# Side-chain swaps in a minibinder against a bacterial transporter

The target is a bacterial transporter, or possibly one domain of it.

Target sequence: MSTSEHNALHGKTLEQILTELVAHYQWAGLAERVEVRCFQRDPSIKSSLTFLRKTPWAREKVEQLYVKMQRRG

Starting binder sequence: SLEDRIANEAAIKMFRDSHKELKKALKGGDVEDIRKVLEKMKKEGKKRYKEVKNEEIKMMIEEFLNHVEKELKKLDQ

Here is the predicted structure of the unmutated complex.
Amino acid sequence: MSTSEHNALHGKTLEQILTELVAHYQWAGLAERVEVRCFQRDPSIKSSLTFLRKTPWAREKVEQLYVKMQRRG
Amino acid sequence: SLEDRIANEAAIKMFRDSHKELKKALKGGDVEDIRKVLEKMKKEGKKRYKEVKNEEIKMMIEEFLNHVEKELKKLDQ
């Protein structure tokens, strides 16, 4: 992850990142972009945080999507 | 049980350690090094799947193996 991407995440919690992504893409849009079951079946902030905290590859995809969203916004 | 706790913890450690190893290989850019890491992840993931009884962790291992297969497909383009 580049220095610019790291700075874009600075001060943001995983919960804030996920909340903003869901507000922007909705759960369905998020599930299309990061294909993990917890975004597809009964998605919630709580269940998704539990999953993402244990699965660093999925967390990284979520963080990368957030950086991408911020660059285009 | 102790055996179940050990199996669960081994799976979580695998997620963490393999992610670090794959990121390093991807940064290096050598396709065969990346493939070797992905094949190792696949073998280890299948092993942990057989050992773990916790359904939530089994589902995480399934997601892990799906991730590995997607990365392998990228190399075969």

All structures and outcomes here come from a structural model, so they are plausible predictions that no measurement has checked.

## F64I

The swap F64I, in binder helix 3, makes the design far less likely to bind, by the model. F64 rests against target W57 in the starting design, whereas the variant cannot be placed on the target with confidence. A smaller, branched side chain may be a poor substitute for a flat ring beside tryptophan. The starting design remains the running best.

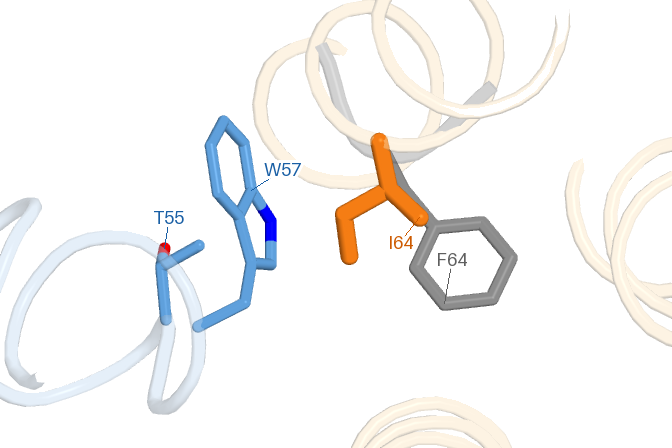
F64I beside target T55 and W57, with the old side chain in gray, the new one in orange and target residues in blue. Only one of the repeated predictions is pictured each time, with dashes for its possible hydrogen bonds; the text goes by what most predictions agree on, which may be fewer bonds.

## K27R

Predicted binding is essentially unchanged by K27R in binder helix 1. Neither lysine nor arginine keeps a steady contact with the target, and the positive charge is preserved, which probably explains the indifference. The swap is not kept.

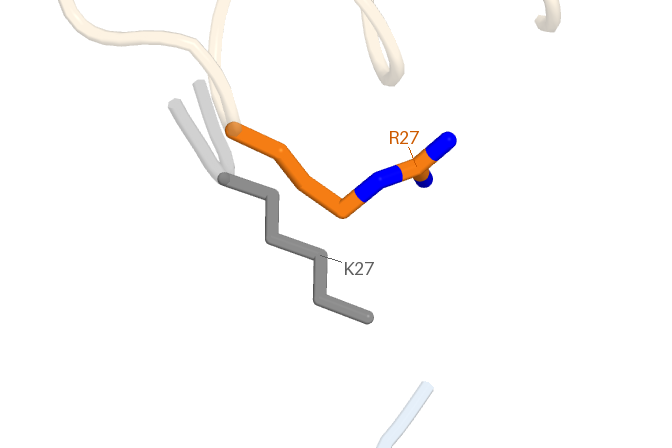
K27R, with no target residue near enough to draw.

## I12L and M60A

Together, I12L in helix 1 and M60A in helix 3 are predicted to weaken binding. Leucine touches target K54 just as isoleucine does. M60, however, lies against target F51, K54 and T55, while alanine reaches only F51. A new salt bridge from binder E56 to target K54 apparently does not compensate. Lost packing at position 60 is the likelier cause, though this variant cannot separate the swaps. Both are dropped.

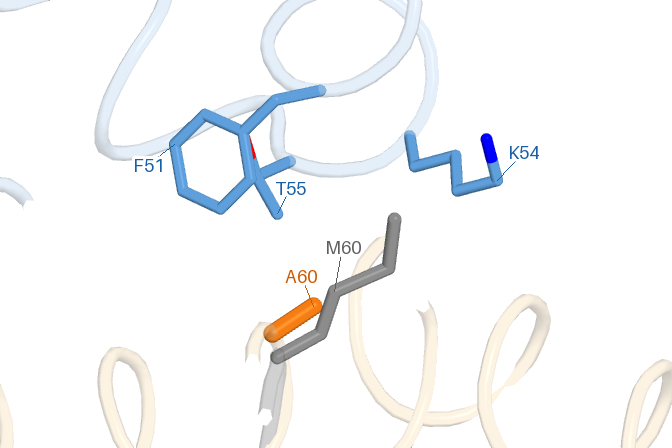
M60A with target F51, K54 and T55.

## M59D

With M59D in helix 3, the model finds the design about as likely to bind as the running best. Methionine leans on target R37, and aspartate forms a salt bridge with it instead. Arginine offers both a hydrocarbon stem and a charged tip, so one interaction may simply replace another of similar value. M59 stays.

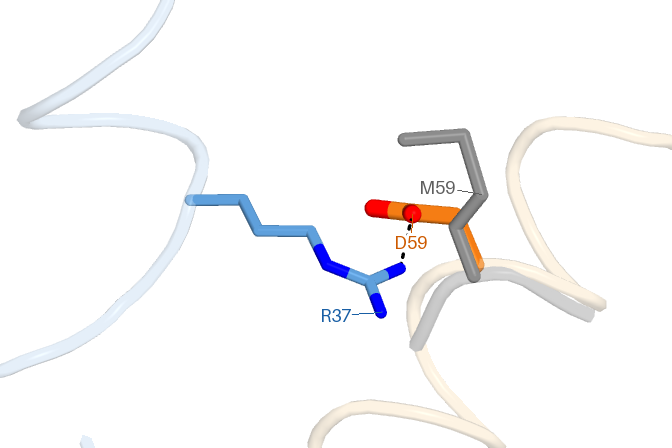
M59D next to target R37.

## E56Q and E62I

The helix 3 pair E56Q and E62I is predicted to weaken binding greatly. In the running best, E56 only grazes target T50, while E62 forms a salt bridge with target R37. The variant has no reliable bound arrangement. Removing two negative charges near a site rich in arginine and lysine could be responsible, but neither swap is tested alone, and neither is kept.

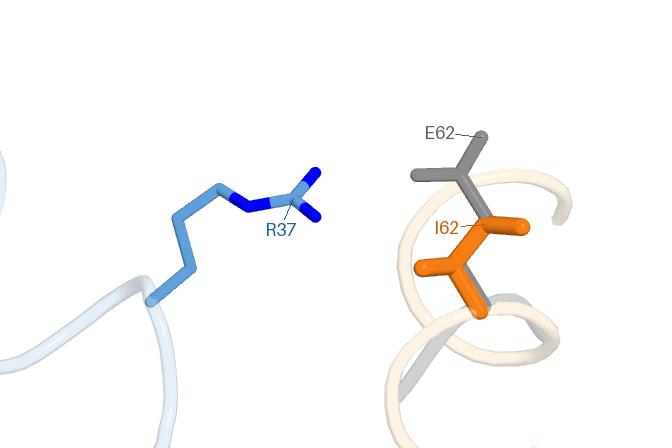
E62I near target R37, with the variant laid onto the earlier design's pose.

## F64V

Placing valine in helix 3 with F64V leaves the design far less likely to bind, by the model. The ring that meets target W57 is gone, and the binder finds no convincing placement. Valine and isoleucine are both hydrophobic, so their shared result suggests that this position also needs reach or a flat face. F64 is retained.

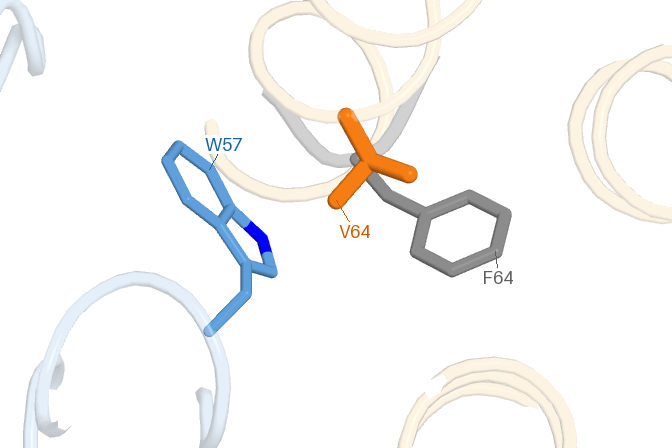
F64V beside target W57.

## L22F and E44Q

Combining L22F in helix 1 with E44Q in helix 2 is predicted to strengthen binding. Neither position holds a lasting target contact before or after, and binder H19 loses its packing against target E60, so the contacts do not explain the gain. An effect on the binder's own helical bundle is possible, from either swap or both. This variant becomes the running best, and both swaps carry forward.

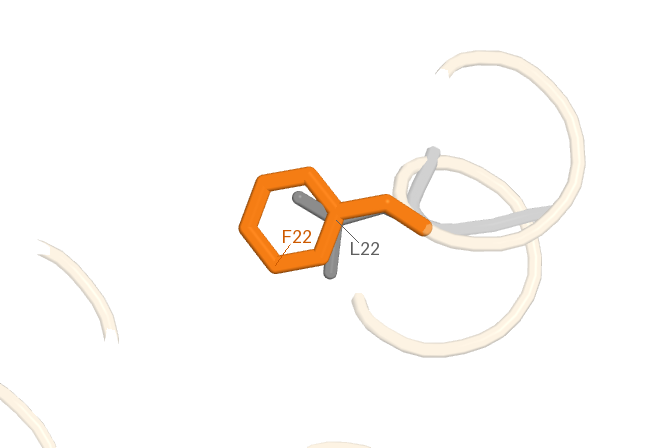
L22F, with no target residue close enough to show.

## H19K and H67Y

H19K in helix 1 and H67Y in helix 3 sharply weaken predicted binding. In the running best, both histidines touch target W57, and H19 also meets target P56 and hydrogen-bonds to target E60. The model cannot settle on a complex for the variant. Lysine could in principle pair with E60 and tyrosine keeps a ring, so the histidines' compact shape may matter. Both swaps are discarded.

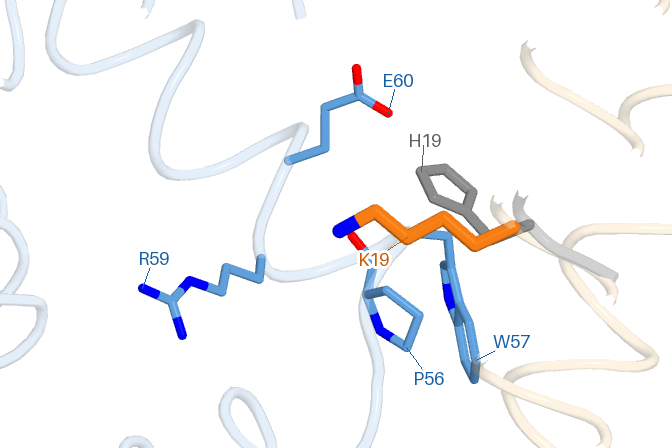
H19K among target P56, W57, R59 and E60, with the variant overlaid on the earlier design's pose.

## I12W and E62W

The variant carrying I12W in helix 1 and E62W in helix 3 is much less likely to bind, by the model. W12 still touches target K54, but W62 gives up the salt bridge to target R37 and finds no steady partner. Binder E63 loses its salt bridge to R37 too. Lost charge pairing is a reasonable explanation, although bulk at position 12 may contribute. The running best stands.

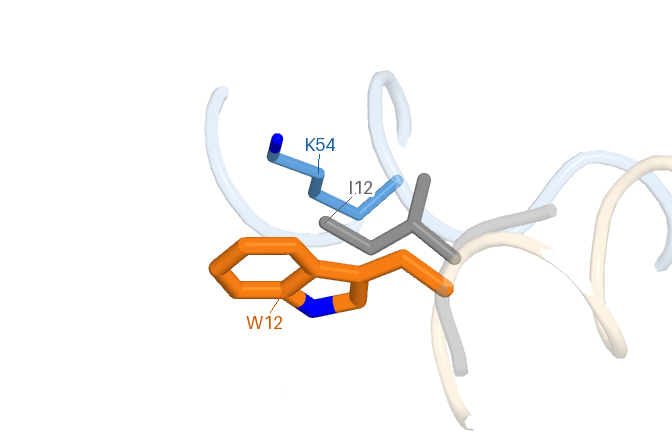
I12W against target K54.

## H19M and H67I

Replacing the histidines of helices 1 and 3 through H19M and H67I is predicted to weaken binding severely. No trustworthy pose emerges. Neither new side chain offers a ring to target W57, and methionine cannot donate H19's hydrogen bond to target E60. Both double swaps at these positions suggest that at least one histidine is hard to replace, without showing which. Both histidines stay.

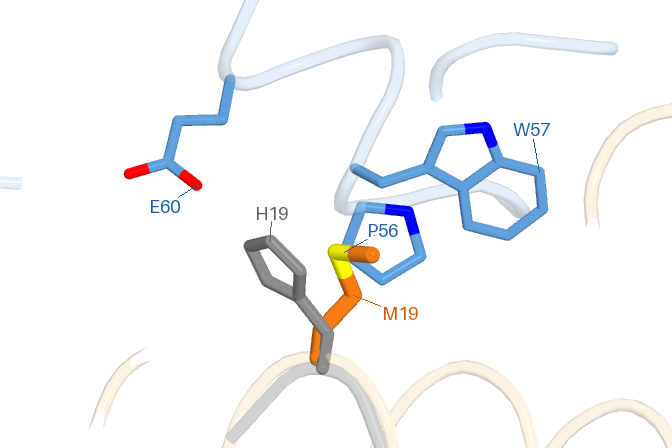
H19M with target P56, W57 and E60, the variant superimposed on the earlier design's pose.

## F15Y and E71Y

By the model, F15Y in helix 1 with E71Y in helix 3 makes binding far less likely. Beforehand, F15 sits against target W57 and E71 has no consistent target contact. Afterward, the binder's placement is too uncertain to read contacts from. The added hydroxyl at position 15 might be crowded or buried without a partner, but E71Y could also be responsible. Neither is adopted.

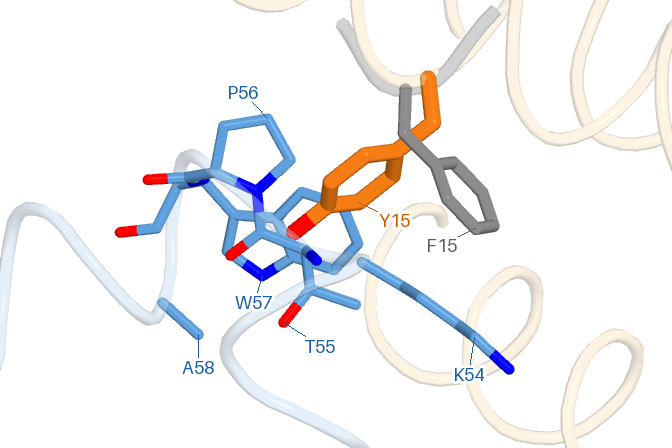
F15Y near target K54, T55, P56, W57 and A58, with the variant laid onto the earlier design's pose.

## F64W

Enlarging a helix 3 ring with F64W is predicted to weaken binding. W64 still contacts target W57, and binder H19 regains its packing against target E60. Neighboring binder E63, though, loses both its salt bridge to target R37 and its contact with target F51. An aromatic ring seems to preserve the pose where isoleucine and valine do not, but the larger one may disturb its neighbor. Phenylalanine remains.

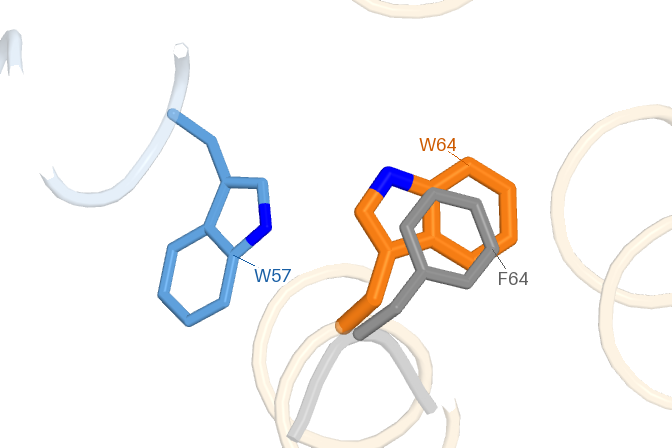
F64W beside target W57.

## K23W

The helix 1 swap K23W brings a large fall in predicted binding. K23 lies along target E60 and forms a salt bridge with it, whereas the tryptophan variant has no dependable docked position. Lost charge, added bulk or both could account for this. The running best keeps its lysine.

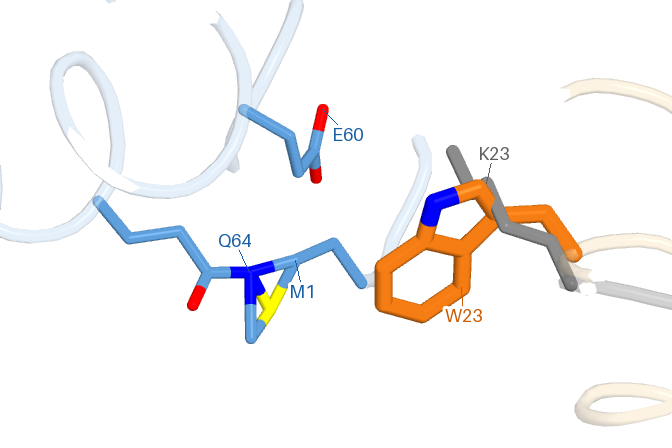
K23W with target M1, E60 and Q64.

## M60L

M60L in helix 3 leaves predicted binding about where it is. Leucine keeps the contacts with target F51 and K54 but lets go of T55, and binder E56 gains a salt bridge to target K54. A medium-sized hydrophobic side chain appears sufficient here. With no clear advantage, the swap is not carried forward.

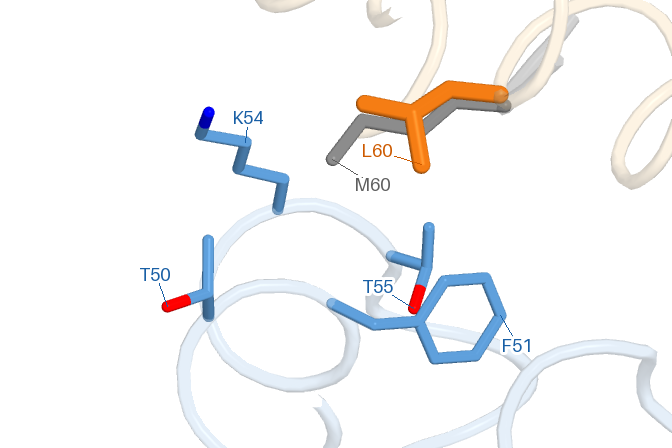
M60L among target T50, F51, K54 and T55.

## E63D

Shortening an acidic side chain in helix 3 with E63D makes the design more likely to bind, by the model. Both residues lie against target R37 and hydrogen-bond to its backbone. Aspartate gives up the R37 salt bridge and the contact with target F51, and meets target V36 and W57 instead.

The surrounding interface shifts as well. Binder R16, H19 and H67 gain packing against target P56, E60 and K61, respectively, while binder F15 leaves target W57 and binder M60 leaves target T55. Holding the backbone hydrogen bond with a shorter side chain may let the helices seat more snugly. This variant is the new running best.

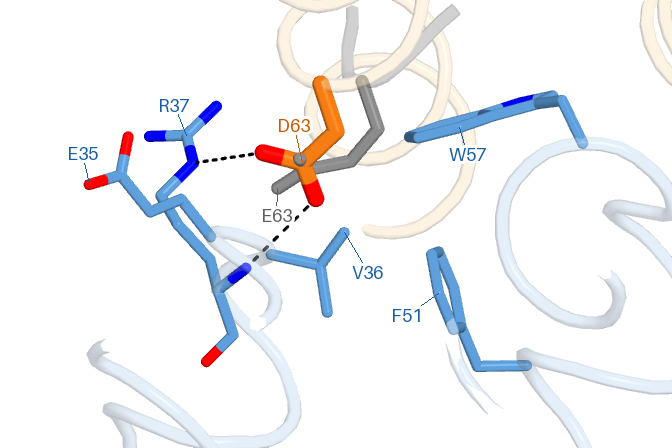
E63D with target E35, V36, R37, F51 and W57.

## F15L

The model rates F15L in helix 1 about as likely to bind as the running best. F15 now rests on target T55, while leucine only brushes target K54, P56 and W57. Binder H67 also loses its contact with target K61. These contacts seem to add little in this setting, and F15 is left in place.

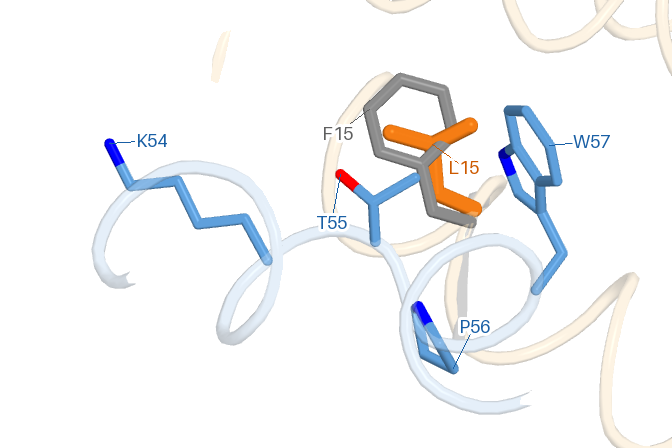
F15L near target K54, T55, P56 and W57.

## F15L and M60A

Pairing F15L in helix 1 with M60A in helix 3 is predicted to weaken binding. L15 trades the contact with target T55 for glancing ones with K54 and P56, and A60 keeps target F51 but loses K54. Binder I12 also parts from K54, and binder H67 from target K61, although binder R16 gains a hydrogen bond to the backbone of target R53. Since F15L alone is neutral, the loss points to M60A, at least alongside L15, probably because alanine covers too little surface. Neither swap is kept.

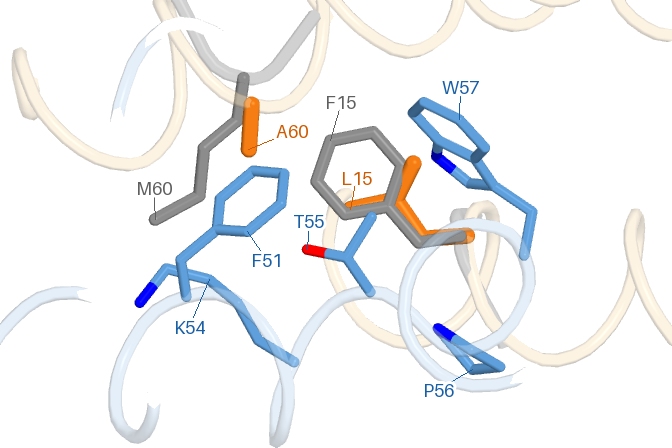
M60A and F15L with target F51, K54, T55, P56 and W57.

## The final design

The overall best carries L22F, E44Q and E63D. By the model, it is far more likely to bind than the starting design, and its interface is predicted with confidence.

Final binder sequence: SLEDRIANEAAIKMFRDSHKEFKKALKGGDVEDIRKVLEKMKKQGKKRYKEVKNEEIKMMIEDFLNHVEKELKKLDQ

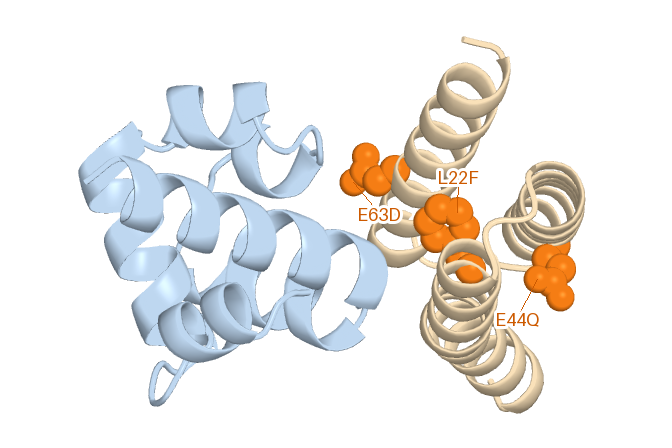
The whole final complex, with the target in pale blue, the binder in pale orange and the side chains that differ from the start as orange spheres.

## What this target wants from a binder

The predictions favor a binder whose helices 1 and 3 surround target W57 with rings of modest size. Binder position 64 does best with phenylalanine, less well with tryptophan and far worse with isoleucine or valine. Histidines are favored at binder positions 19 and 67, though they are only tested together.

Around this center, the modelled interface pairs opposite charges: binder K23 with target E60, binder E62 with target R37, binder K70 with target E35, and binder E71 with target K61. Of these binder residues, only K23 is swapped alone. At binder position 63, aspartate is preferred to glutamate, keeping the hydrogen bond to the target R37 backbone even without a salt bridge. Binder position 60 suits methionine or leucine, which cover target F51 and K54. Away from the interface, binder F22 and Q44 are favored as a pair, while K27R, M59D and F15L make little difference.

The predictions argue against shrinking binder M60 to alanine, changing the ring at F64, replacing both interface histidines or putting tryptophan at K23. They also disfavor F15Y combined with E71Y, and both double swaps that trade binder E62 for a hydrophobic residue.